# Redesigning a minibinder for a putative cytoplasmic protein from Hyphomicrobiales

Target sequence, possibly one domain of the protein: MNAISVPDTLVYIMVSVSAVDSDMREAEMLRIGNIVKTLPVFENYDPDRLVEAAKACRDILQADEGMETVLQIAGQLPAHLHSTAYALATEIAAADRNVSAEEVRLLQLLRQHLKLDRLTSVALETAARARHQIA

Starting binder, 88 residues: MSIKEAIKKFGKSPLEEEEKKAESEEDIKKLAEIYKKLLKENFGLSEEQVEKVMEFFENVLEDFGGSFGISTRAARIVALEELLEEEN

All structures and binding outcomes here are predictions, with no affinity measurements behind them.

## E82R

The E82R variant probably binds the target worse than the starting design, our first incumbent. Glu82, in the binder's helix 5, rests against the target's Gln108 and hydrogen-bonds to it. With arginine there, the complex cannot be placed reliably, so there are no new contacts to read. Putting a positive charge near the target's Arg105 may be costly in this setting. The starting design stays.

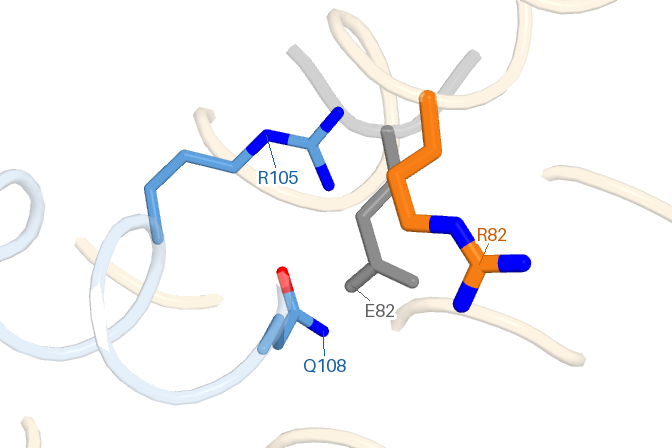
E82R near the target's Arg105 and Gln108, with the old side chain gray, the new one orange and target residues blue. These views use one predicted model apiece and draw its polar contacts as dashes; some don't hold up in repeat predictions, and the text doesn't count them.

## E62F, D63N, F64Y and E85V

Following E62F, D63N, F64Y and E85V, the complex shows impaired predicted binding, and the candidate is dropped. In the incumbent's helix 4, Glu62 has no consistent partner, Asp63 forms a salt bridge with the target's Arg118, and Phe64 lies against the target's Val104, Leu107 and Glu125. In helix 5, Glu85 pairs with the target's Arg105.

The candidate's position on the target is uncertain. It removes acids that face arginines and adds a hydroxyl beside hydrophobic residues. Either could hurt, but simultaneous changes cannot be judged separately.

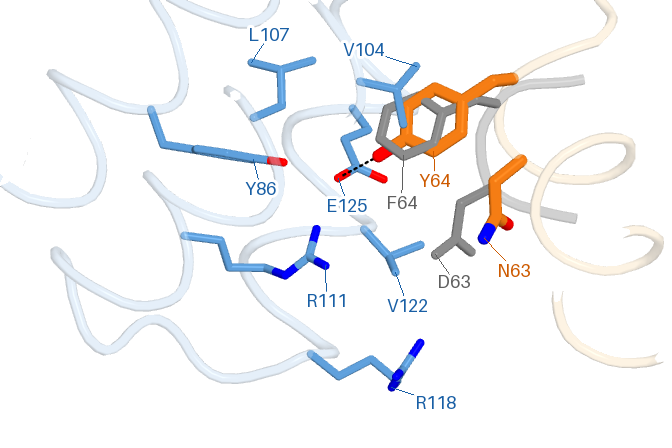
F64Y and D63N, with target residues including Val104, Leu107, Arg118 and Glu125.

## D63V, I77Y and E81Q

Carrying D63V, I77Y and E81Q, the binder is predicted to bind worse than the incumbent, which stays. No dependable arrangement of the complex emerges. Valine cannot reproduce Asp63's salt bridge to the target's Arg118. In helix 5, tyrosine may be too bulky where Ile77 meets the target's Ala101, while glutamine removes the charge from Glu81, which leans on the target's Arg105. Any of these might contribute.

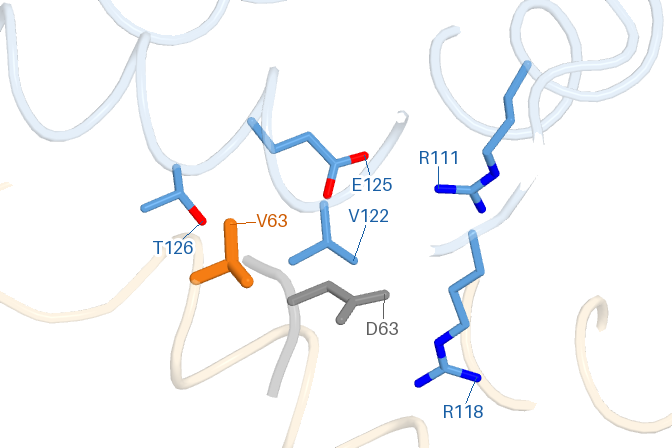
D63V, with target residues including Arg111, Arg118 and Glu125.

## E81I

The E81I variant probably binds the target better, and it becomes the incumbent. Glu81 lies against the target's Arg105 without forming a salt bridge, and isoleucine keeps that contact. Arginine has a hydrocarbon stem beneath its charged tip, so a nonpolar neighbour may suit it well.

The interface also adjusts elsewhere. The binder's Ile3 reaches the target's Glu102 and Arg105, and its Glu62 gains a salt bridge with Arg118. Asp63 no longer sits close to the like-charged Glu125, although hydrogen bonds to the target's Arg129 and Gln133 are lost. This single change earns the credit, but part of its benefit may be indirect.

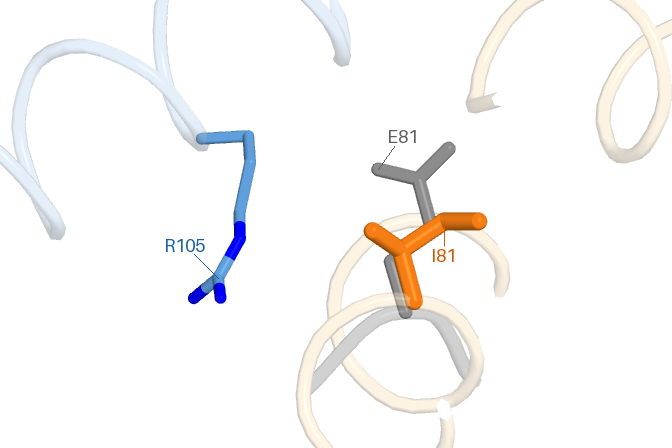
E81I beside the target's Arg105.

## F68I, I81L and E82R

Following F68I, I81L and E82R, predicted binding is severely impaired, and none is kept. The incumbent's Phe68, in the loop between helices 4 and 5, contacts the target's Val99, Leu107 and Glu125. Its Ile81 and Glu82 both touch the target's Arg105, with Glu82 also hydrogen-bonding to Gln108. The candidate reshapes both regions at once and yields no trustworthy complex, leaving the cause unresolved.

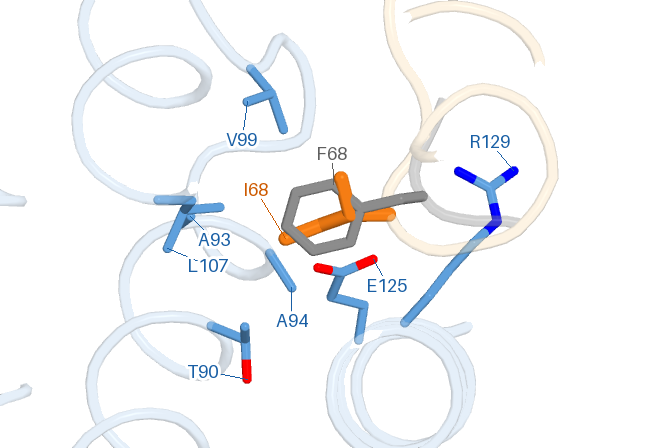
F68I, with target residues including Val99, Leu107 and Glu125.

## E62Q, D63A, S67A and E82D

Carrying E62Q, D63A, S67A and E82D, the binder is expected to bind worse than the incumbent and is set aside. The first two changes remove the salt bridges from Glu62 to the target's Arg118 and from Asp63 to Arg111 and Arg118. The shorter Asp82 loses the hydrogen bond to the target's Gln108.

The binder shifts on the target. Its loop residue 67, formerly against Thr126 and Arg129, now meets Arg129, His132 and Gln133. Phe68 gains backbone hydrogen bonds to the target's Asn98 and Val99 but leaves Leu107, and Ile70 leaves Val104. The new contacts apparently cannot make up for the lost charge pairs and hydrophobic packing.

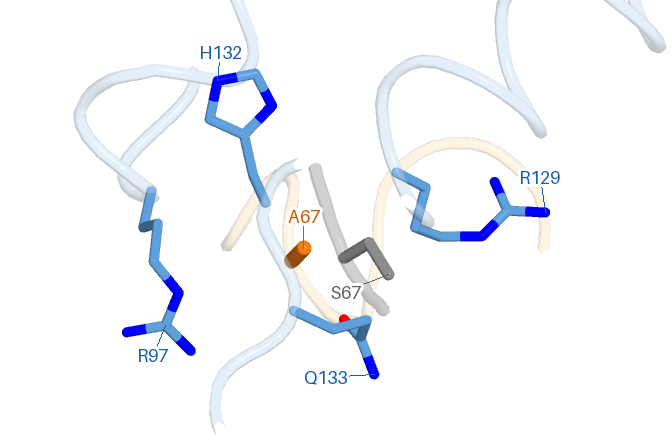
S67A near the target's Arg129, His132 and Gln133, with the old binder laid onto the new pose.

## G11K, S67A, F68L and I70V

The variant with G11K, S67A, F68L and I70V probably binds the target better, and all four changes carry forward. Position 11, in helix 1, has no stable target contact before or after. The other changes trim the loop. Ala67 only brushes the target's Val122, Glu125, Thr126 and Arg129, while the backbone hydrogen bond to Arg129 passes from residue 67 to Gly66. Leu68 keeps Val99 and Glu125 but gives up Leu107, and Val70 retains Val99 and Val104.

Smaller side chains may let the loop settle more comfortably, though no change is isolated. Notice that S67A has now appeared in both a losing and a winning combination.

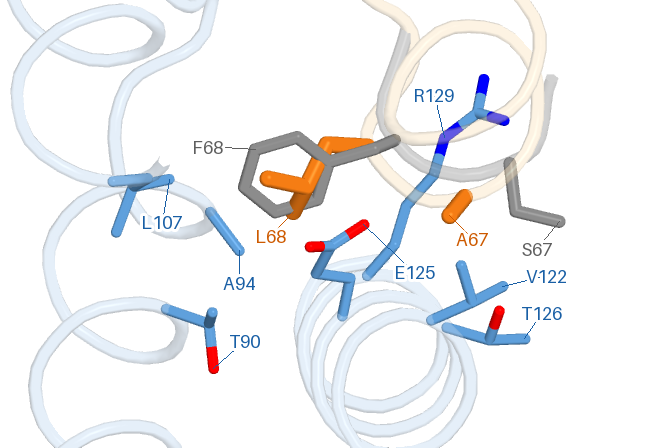
F68L and S67A, with target residues including Leu107, Glu125, Thr126 and Arg129.

## V70Y

Following V70Y, the complex shows greatly impaired predicted binding, so Val70 stays. This binder loop residue nestles against the target's Val99 and Val104. With tyrosine, the binder finds no convincing placement. Both valine and isoleucine are accommodated here, which suggests that a large ring with a polar tip does not fit.

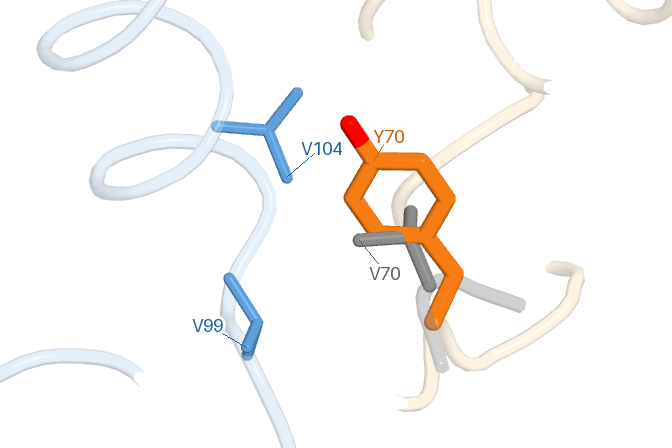
V70Y beside the target's Val99 and Val104.

## V70W

Carrying V70W, the binder is predicted to bind far worse than the incumbent, which again stays. Val70's snug contact with the target's Val99 and Val104 gives way to an unresolved complex. Tryptophan is strongly hydrophobic and lacks tyrosine's hydroxyl, so size and shape are the likelier problem for both aromatics.

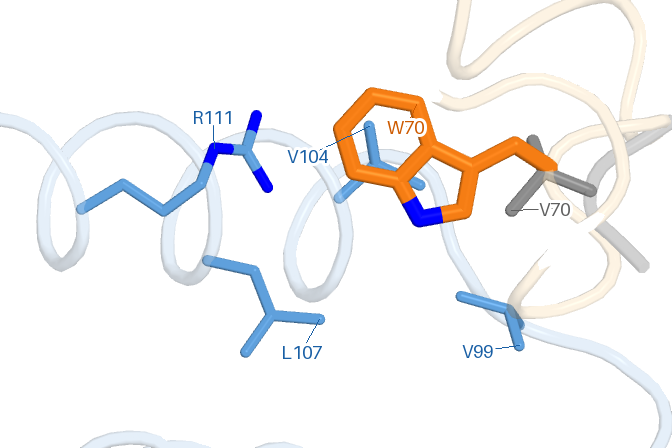
V70W, with the target's Val99, Val104, Leu107 and Arg111.

## A67V

The A67V variant probably binds the target worse and is not kept. Where the binder's Ala67 makes only glancing contact, valine presses against the target's Val122, Glu125 and Thr126. More contact is therefore no guarantee of improvement. The branched side chain may strain the loop or crowd the polar Glu125 and Thr126.

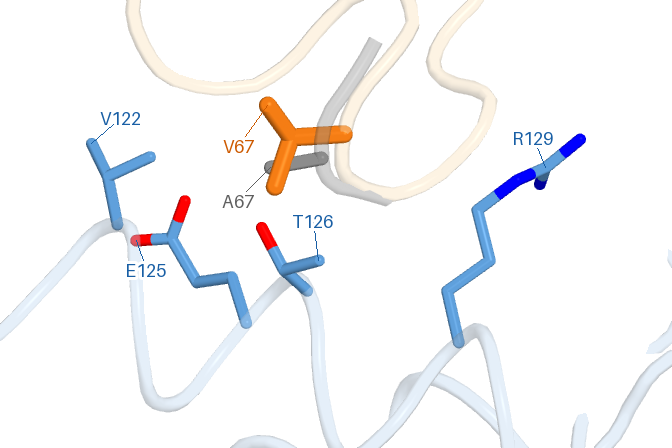
A67V, with the target's Val122, Glu125, Thr126 and Arg129.

## V60A and E82R

Following V60A and E82R, the complex shows improved predicted binding, and this candidate becomes the incumbent. Val60, in helix 4, grazes the target's Val104 and Gln108, whereas alanine grazes only Gln108. Arg82 still lies against the target's Arg105, but loses the hydrogen bond to Gln108 and brings like charges together.

These contacts do not explain the gain. Recall that E82R alone is unfavorable in the starting design. Either V60A outweighs a continuing penalty, or the changes accumulated since then make arginine acceptable.

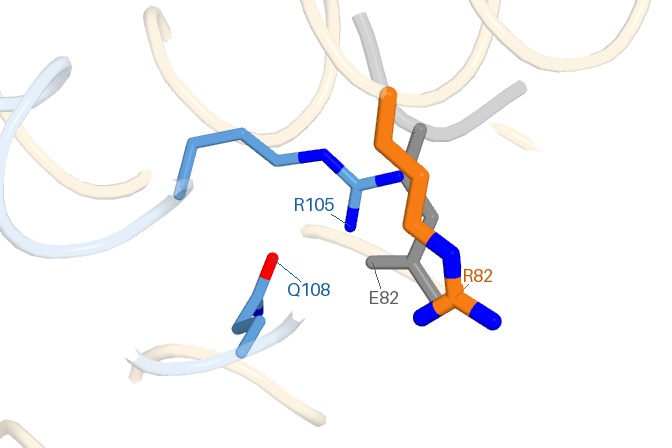
E82R beside the target's Arg105 and Gln108.

## E47D and G66E

Carrying E47D and G66E, the binder is predicted to bind much like the incumbent, which remains in place. Residue 47, in helix 4, has no lasting target contact in either form. Loop residue 66 hydrogen-bonds to the target's Arg129 through the backbone, which glutamate can do as well as glycine. No salt bridge appears, consistent with the unchanged outcome.

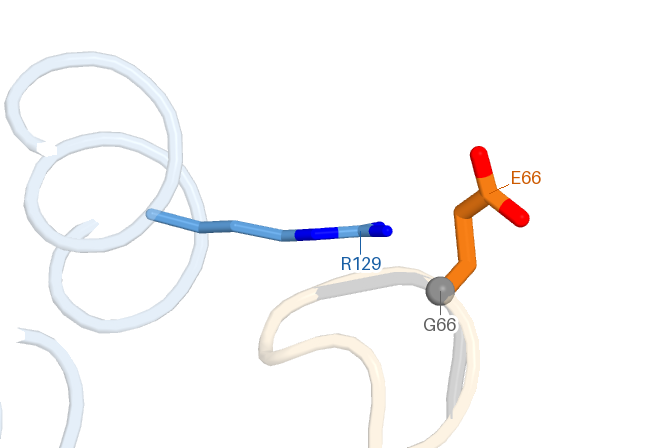
G66E near the target's Arg129.

## I7F, D63Q and G69I

The variant with I7F, D63Q and G69I probably binds the target far worse and is discarded. In the incumbent, Ile7 of helix 1 touches the target's Glu102, Asp63 pairs with Arg111 and Arg118, and the loop's Gly69 skims Arg129. The candidate has no reliable bound position. Losing Asp63's charge is a plausible cause, but so is added bulk at position 7 or the loss of a flexible glycine.

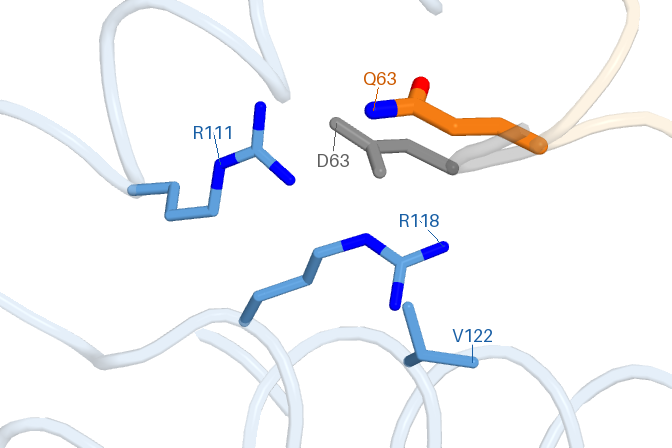
D63Q near the target's Arg111, Arg118 and Val122, with the variant laid onto the earlier design's pose.

## E16T, G66E and R76L

Following E16T, G66E and R76L, predicted binding improves, and all three join the incumbent. Neither loop residue 16 nor helix 5 residue 76 consistently touches the target, before or after. Glu66 preserves the backbone hydrogen bond to the target's Arg129, and the binder's Ile7 loses contact with Glu102.

The interface offers no clear explanation. Since G66E makes little difference alongside E47D, the other changes may matter more, perhaps through the binder's own fold.

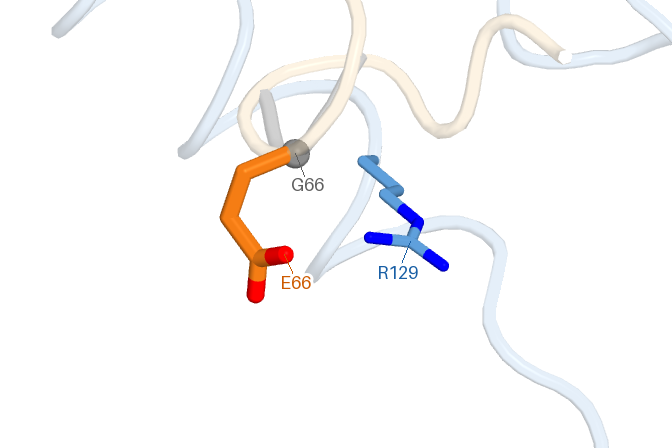
G66E and the target's Arg129.

## D63N, F64Q, E66D and I77V

Carrying D63N, F64Q, E66D and I77V, the binder is expected to bind far worse than the incumbent, so none is adopted. Asn63 hydrogen-bonds to the target's Arg118, but the salt bridges to Arg111 and Arg118 are gone. Gln64 keeps Val104 and hydrogen-bonds to Gln108, yet lacks phenylalanine's contacts with Leu107 and Glu125. The binder's Val70 also loses the target's Val99.

Asp66 and Val77 keep their predecessors' contacts with Arg129 and Ala101, respectively. Suspicion thus falls mainly on positions 63 and 64, where hydrogen bonds seem poor substitutes for charge pairing and aromatic packing.

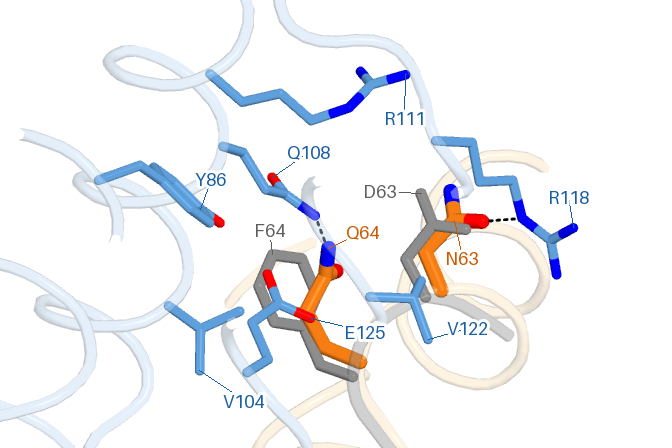
F64Q and D63N, with target residues including Val104, Gln108, Arg111 and Arg118.

## V50I

The V50I variant probably binds the target about equally well, and the incumbent stays. Neither side chain at this helix 4 position holds a contact with the target, so a conservative swap has little to alter.

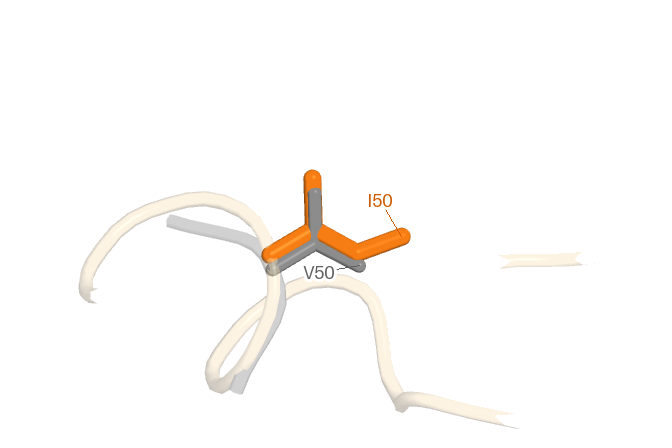
V50I, with no target residue close enough to be drawn.

## The final design and what the target wants

The best design overall carries G11K, E16T, V60A, G66E, S67A, F68L, I70V, R76L, E81I and E82R. It is predicted to bind far better than the starting design, with a confidently modelled interface.

Final sequence: MSIKEAIKKFKKSPLTEEEKKAESEEDIKKLAEIYKKLLKENFGLSEEQVEKVMEFFENALEDFGEALGVSTRAALIVALIRLLEEEN

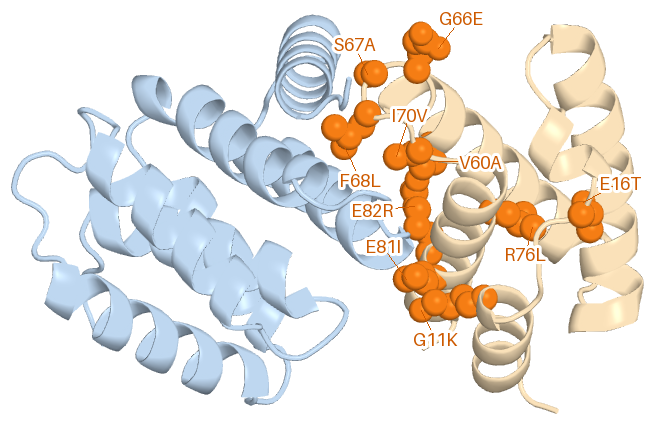
The final complex, with the target pale blue, the binder pale orange and side chains that differ from the start as orange spheres.

The predictions favor a binder that covers the target's hydrophobic patch and pairs with the charges around it. The binder's Phe64 supplies a large nonpolar face for Val104 and Leu107, while compact aliphatic residues at 70, 77 and 78 cover Val99, Ala101 and Val104. Acids at 62 and 63 engage Arg118, with Asp63 also reaching Arg111. Glu85 pairs with the target's Arg105, and Lys11 pairs with Glu102 in the final model. Every candidate replacing Asp63 or Phe64 fares worse, though always with other changes present.

In the binder's loop, the predictions favor modest side chains, with Ala67 and Leu68 against the target's Glu125 and residue 66 offering a backbone hydrogen bond to Arg129. The clearest things to avoid are large aromatics at 70 and valine at 67. Isoleucine is preferred over glutamate at 81, although it is not among the final model's main contacts. Arg82 succeeds only in one combination, so it should not be read as a general preference for positive charge beside the target's Arg105.